Engineer: The target is a DUF6293 domain-containing protein from a Micrarchaeota archaeon: MEFLFRKEPAKVLLFLKGRDSAYLSEIARETGTTYVYVTNYISVLEKKGMVSVESEGKKKMVKLTEKGKDISAHVEEIRRRVE

The starting antibody Fv, numbered sequentially along each chain, is: VH: EVQLVQSGAEVKKPGASVKVSCKASGYTITDYSIYWVRQAPGQGLEWIGEIFILLGVENFNEKFKSRATLTVDTSTSTAYLELSSLRSEDTAVYYCARHNDDDYWGQGTLVTVSS VL: DIQMTQSPSSLSASVGDRVTITCKASQNIDEIVAWFQQKPGKAPKGLIRSFGRLESGVPSRFSGSGSGTDFTLTISSLQPEDFATYYCQQGFTTSYTFGQGTKVEIK

Analyst: Every structure here is modeled, and every verdict on binding is a prediction drawn from those models rather than a measurement.

Engineer: What does H:T30I do, in the heavy chain's CDR-H1?

Analyst: It is favored by the calculation and becomes the template, the design on which mutations are made and judged. H:Thr30 hydrogen-bonds to target Arg6, whereas isoleucine rests against that residue, and H:Tyr32 loses its contact with target Glu8. Arginine has a hydrocarbon stem beneath its charged tip, which may suit a nonpolar neighbor.

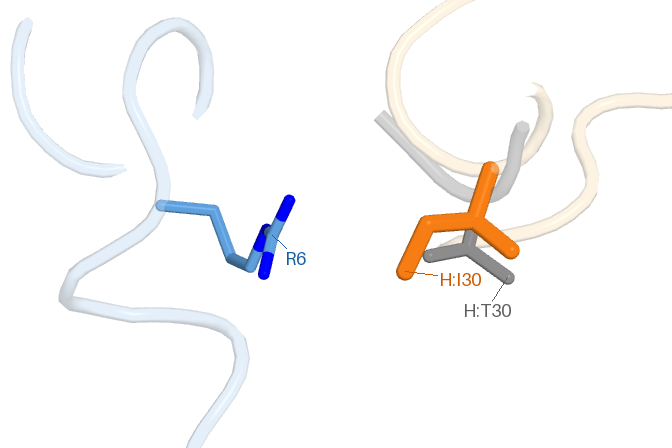
H:T30I beside target Arg6, with the old side chain in gray, the new one in orange and the target in blue. The close-ups each come from a single predicted structure, whose polar contacts are dashed; the text counts only contacts that most of the models share.

Engineer: And H:D31A, next door?

Analyst: The calculation disfavors it, so the template keeps H:Asp31. The aspartate forms a salt bridge with target Arg6, while the short, uncharged alanine hardly reaches it. Losing that charge pairing is the likely cost.

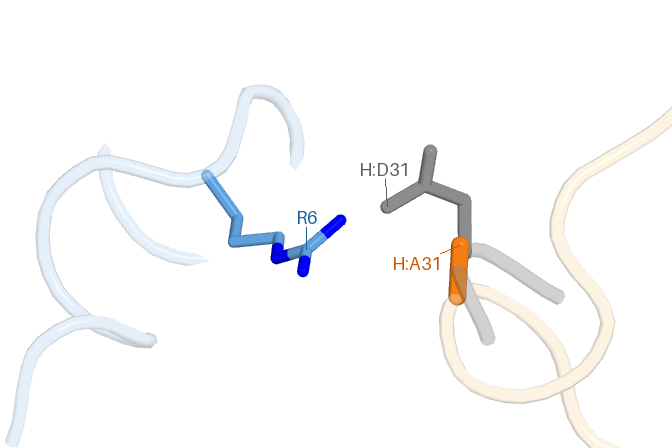
H:D31A with target Arg6.

Engineer: How does H:L54I fare in CDR-H2?

Analyst: It comes out about level, and the template stands. H:Leu54 lies against target Phe3, Arg6 and Pro9. Isoleucine, equally large and nonpolar but branched closer to the backbone, keeps Phe3 and Arg6 and lets go of Pro9. That proline contact seems dispensable when the side chain is so similar.

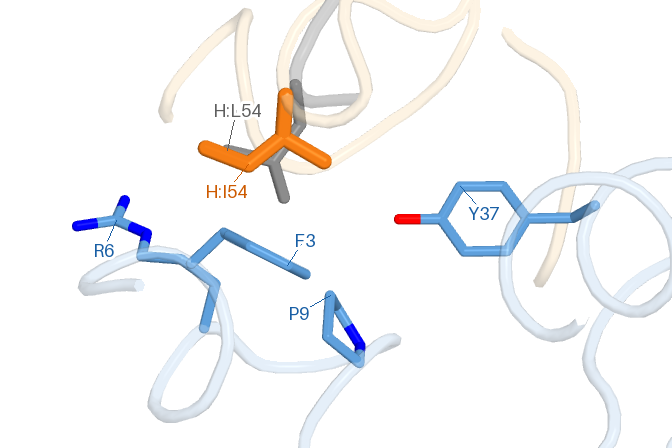
H:L54I among target Phe3, Arg6, Pro9 and Tyr37.

Engineer: What about H:F52I together with the light-chain mutations L:D30R and L:F92L?

Analyst: This mutant is disfavored and is not kept. H:Ile52 retains the phenylalanine's contacts with target Tyr37 and Asn40 but loses Val36, and H:Leu55 parts from target Tyr37. L:Arg30 trades the aspartate's hydrogen bond to target Ser25 for bonds to target Tyr35 and the backbone of Lys58. L:Leu92 still meets target Tyr35, though without an aromatic ring. The new hydrogen bonds apparently fail to offset the rest, but no single mutation can be blamed.

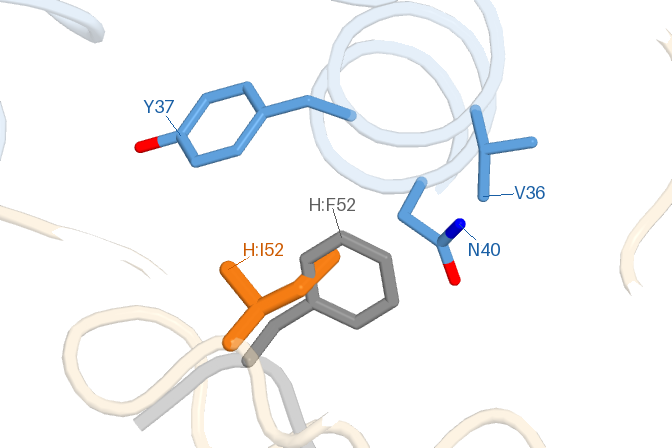
H:F52I with target Val36, Tyr37 and Asn40.

Engineer: What happens with H:H99D, H:N100S and L:F92Y?

Analyst: The calculation favors the set, and all three enter the template. In CDR-H3, H:His99 sits against target Thr34, and H:Asn100 against target Thr34 and Tyr37; their smaller replacements only graze Thr34. L:Tyr92 keeps an aromatic ring on target Tyr35 and adds a hydroxyl. The contacts get sparser, so they do not explain the gain, and the credit belongs to the group.

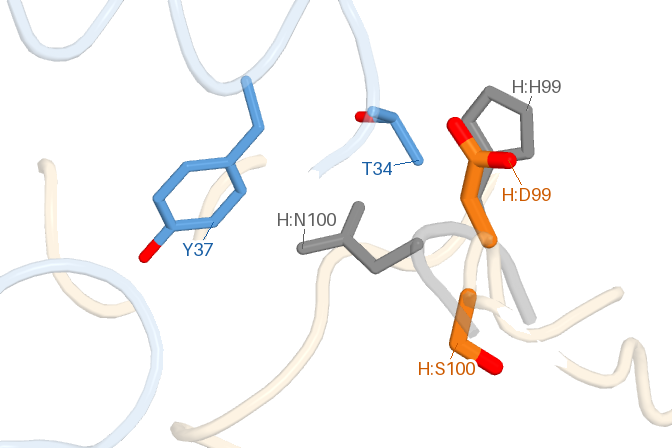
H:N100S and H:H99D near target Thr34 and Tyr37.

Engineer: And L:R53T, in CDR-L2?

Analyst: It is disfavored, so L:Arg53 stays. That arginine lies along target Arg29 and hydrogen-bonds to its backbone, while threonine makes no lasting contact with the target. Although both arginines are positive, a long side chain can donate a hydrogen bond to a backbone carbonyl, and threonine is probably too short to reach.

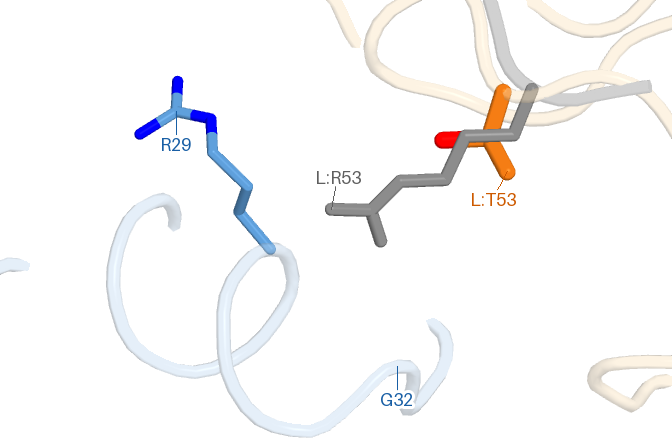
L:R53T with target Arg29 and Gly32.

Engineer: How does a mutant carrying H:D31Y, H:L54F, H:L55F and H:D99Y compare?

Analyst: The calculation strongly disfavors it, and the template is unchanged. H:Tyr31 leans on target Phe3 and Arg6 but gives up the salt bridge. H:Phe54 keeps target Phe3 and loses Arg6 and Pro9. H:Phe55 adds target Phe3 and Val44 to the leucine's Tyr37, Asn40 and Tyr41, and H:Tyr99 settles against target Thr34.

Elsewhere, H:Asp101 gains a salt bridge with target Lys7 but approaches the like-charged Glu8. H:Phe52 loses target Val36, and L:Arg53 no longer lies along target Arg29. The added bulk may unsettle the fit, and the missing Arg6 salt bridge is a plausible contributor, given H:D31A.

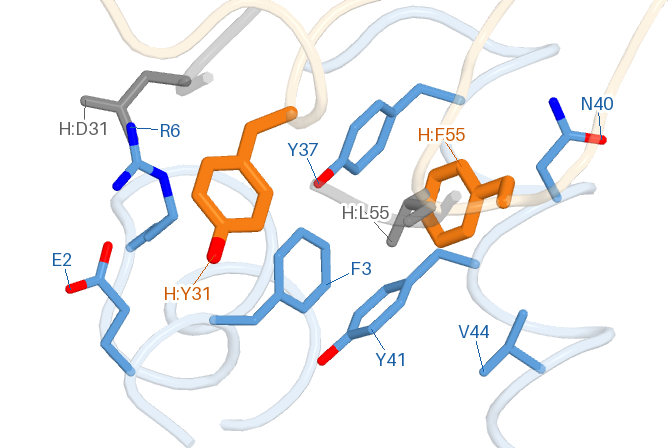
H:L55F and H:D31Y with target residues including Phe3, Arg6, Tyr37, Asn40, Tyr41 and Val44.

Engineer: What comes of H:I30T, H:S100D and L:D30V?

Analyst: They are disfavored by a wide margin and are dropped. In the template, H:Ile30 only brushes target Arg6, H:Ser100 brushes target Thr34, and L:Asp30 hydrogen-bonds to target Ser25. The mutant cannot be placed reliably on the target, so its contacts are unknown. Valine's side chain cannot make that hydrogen bond, and H:Asp100 adds charge to an already acidic loop, but either explanation is conjecture.

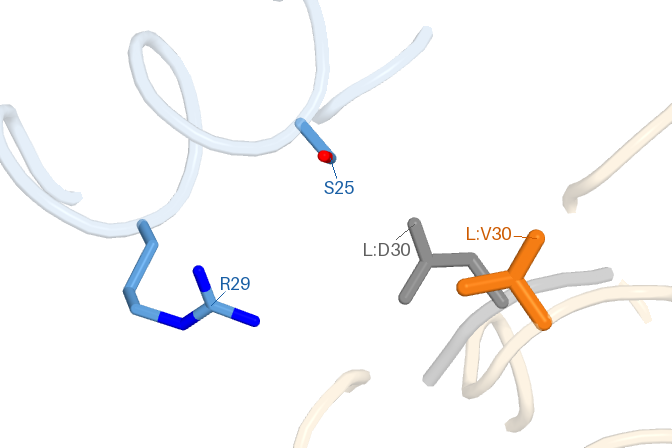
L:D30V near target Ser25 and Arg29, with the mutant laid onto the template's pose.

Engineer: What does H:F52L do by itself?

Analyst: It makes essentially no difference, and the template keeps H:Phe52. Leucine holds on to target Tyr37 and Asn40 and gives up Val36. Neither the ring nor its Val36 contact appears essential, which also cautions against blaming that lost contact for the earlier mutant containing H:F52I.

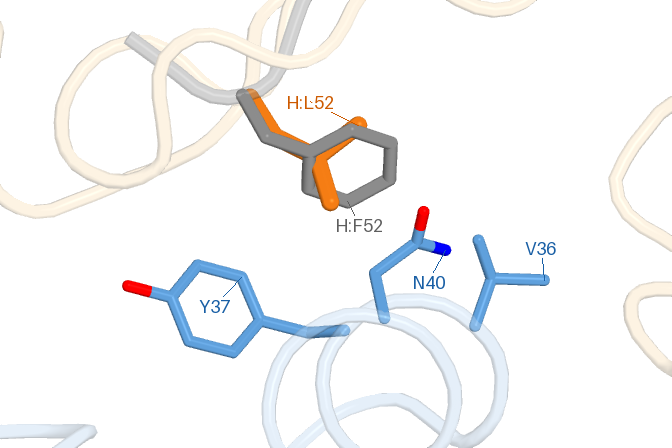
H:F52L beside target Val36, Tyr37 and Asn40.

Engineer: And H:V57R with L:D30Y and L:Y92A?

Analyst: This combination is heavily disfavored, so the template stands. Beforehand, H:Val57 grazes target Asn40, L:Asp30 hydrogen-bonds to target Ser25, and L:Tyr92 presses against target Tyr35. Afterward, the model finds no trustworthy arrangement of the complex. Removing the ring beside Tyr35 or replacing the small acid might undermine the light chain's fit, but the new arginine could matter too.

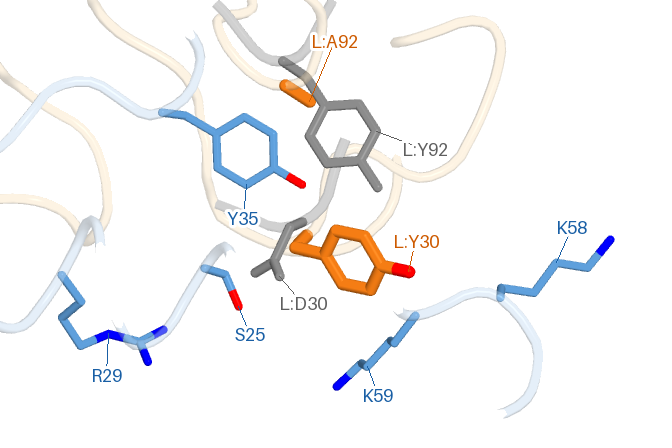
L:D30Y and L:Y92A overlaid on the template's pose, with target Ser25, Arg29, Tyr35, Lys58 and Lys59.

Engineer: How about H:T28Y, H:D31Q and L:Y92I?

Analyst: The calculation sharply disfavors them, and none is kept. H:Thr28 skims target Arg6, whereas tyrosine there finds no stable partner. Neutral H:Gln31 reduces the Arg6 salt bridge to a faint touch, and L:Ile92 still contacts target Tyr35. H:Glu50 gains a hydrogen bond to target Asn40, while H:Leu54 loses target Pro9. The result fits a need for H:Asp31, though this mutant does not isolate it.

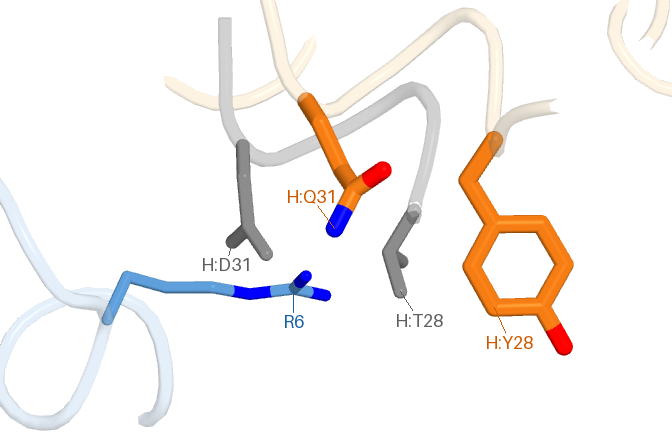
H:D31Q and H:T28Y with target Arg6.

Engineer: What is the verdict on H:Y32F, H:L54K, H:D101E and L:R49Y?

Analyst: Strongly disfavored, leaving the template as it is. There, H:Tyr32 hydrogen-bonds to target Lys7, and H:Leu54 nestles against target Phe3, Arg6 and Pro9. H:Asp101 just reaches target Gly32, as the framework residue L:Arg49 does target Thr34. The mutant has no dependable pose to compare. Lysine would bring a positive charge to a partly nonpolar patch beside Arg6, and phenylalanine lacks tyrosine's hydroxyl, so both are possible causes.

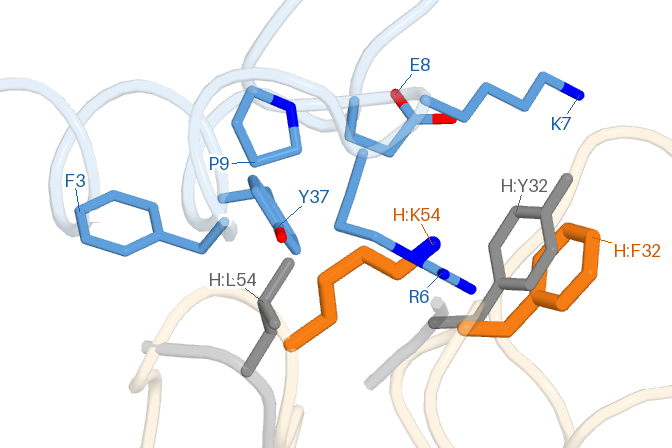
H:L54K and H:Y32F superimposed on the template's pose, with target Phe3, Arg6, Lys7, Glu8, Pro9 and Tyr37.

Engineer: What does L:N28F do in CDR-L1?

Analyst: The calculation is about indifferent, so it is not adopted. L:Asn28 has no persistent target contact, while phenylalanine lies against target Lys58 and Lys59. L:Asp30 also gains a salt bridge with Lys59, L:Tyr92 a hydrogen bond to the Lys58 backbone, and L:Phe51 a contact with target Ser25. Why these additions bring no predicted benefit is not evident from the contacts.

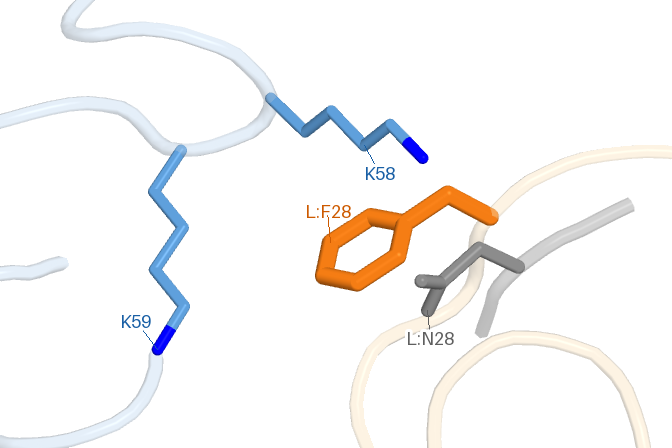
L:N28F with target Lys58 and Lys59.

Engineer: And H:F52L, H:I53A, H:G56D and L:N28F together?

Analyst: This mutant is favored by the calculation and becomes the template. H:Leu52 keeps target Tyr37 but loses Val36 and Asn40, and L:Phe28 again meets target Lys58 and Lys59. Heavy-chain positions 53 and 56 make no sustained target contact before or after. H:Tyr32 gains a hydrogen bond to target Glu8, H:Glu50 gains one to target Asn40, and H:Leu55 exchanges target Tyr37 and Asn40 for Phe3.

H:F52L and L:N28F are each neutral alone, so the gain presumably involves H:I53A, H:G56D or an interplay among the mutations, perhaps through a change in how CDR-H2 sits.

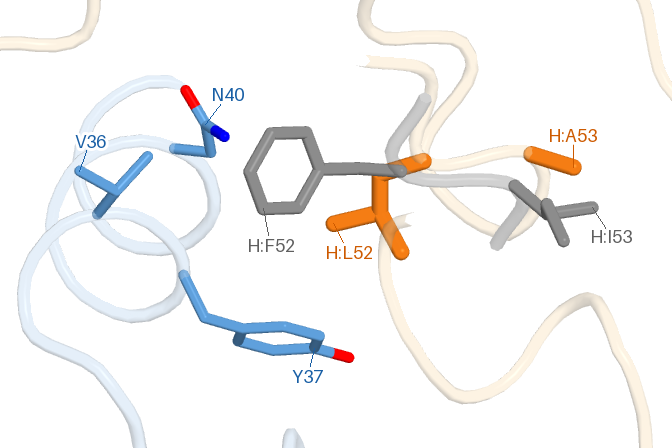
H:F52L and H:I53A with target Val36, Tyr37 and Asn40.

Engineer: How does L:I29V fare?

Analyst: It is neither favored nor disfavored, and the template keeps L:Ile29. Neither side chain engages the target consistently, so trimming a carbon there probably leaves the interface undisturbed.

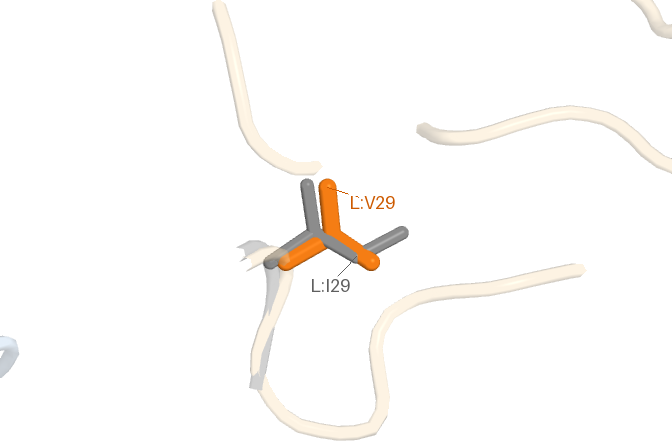
L:I29V, with no target residue close enough to be drawn.

Engineer: Which design is best overall?

Analyst: The current template, which the calculation strongly favors over the start. It carries H:T30I, H:F52L, H:I53A, H:G56D, H:H99D, H:N100S, L:N28F and L:F92Y, and its interface is predicted with confidence: VH: EVQLVQSGAEVKKPGASVKVSCKASGYTIIDYSIYWVRQAPGQGLEWIGEILALLDVENFNEKFKSRATLTVDTSTSTAYLELSSLRSEDTAVYYCARDSDDDYWGQGTLVTVSS VL: DIQMTQSPSSLSASVGDRVTITCKASQFIDEIVAWFQQKPGKAPKGLIRSFGRLESGVPSRFSGSGSGTDFTLTISSLQPEDFATYYCQQGYTTSYTFGQGTKVEIK

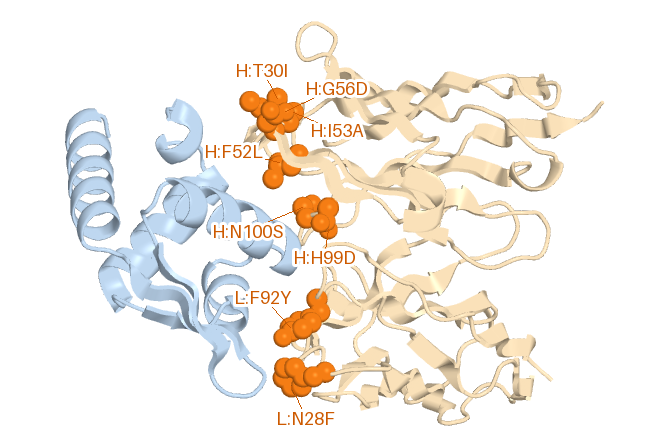
The whole final complex, with the target in pale blue, the binder in pale orange and side chains that differ from the start as orange spheres.

Engineer: So what does this target want from a binder?

Analyst: The predictions most clearly favor an acid, H:Asp31, paired with target Arg6, and a long hydrogen-bond donor, L:Arg53, reaching the backbone of target Arg29. Single mutations support both.

Other preferences are inferred from grouped mutations or the final model. Medium-sized nonpolar side chains suit heavy-chain positions 52, 54 and 55, where leucines cover target Phe3, Arg6, Pro9, Tyr37, Tyr41 and Val44. The light chain supplies rings: L:Tyr92 joins L:Ile32 on target Tyr35, L:Tyr96 meets target Val36, and L:Phe51 covers target Ser25, Ala28 and Arg29. Among polar partners, L:Asp30 pairs with target Ser25 and Lys59, L:Glu31 with target Arg29, H:Tyr32 with target Glu8, and H:Glu50 and H:Asn59 with target Asn40.

The predictions argue against neutralizing H:Asp31 or shortening L:Arg53 and, less certainly, against replacing L:Asp30, putting a positive charge in place of H:Leu54, or loading the heavy-chain loops with several new aromatic rings at once.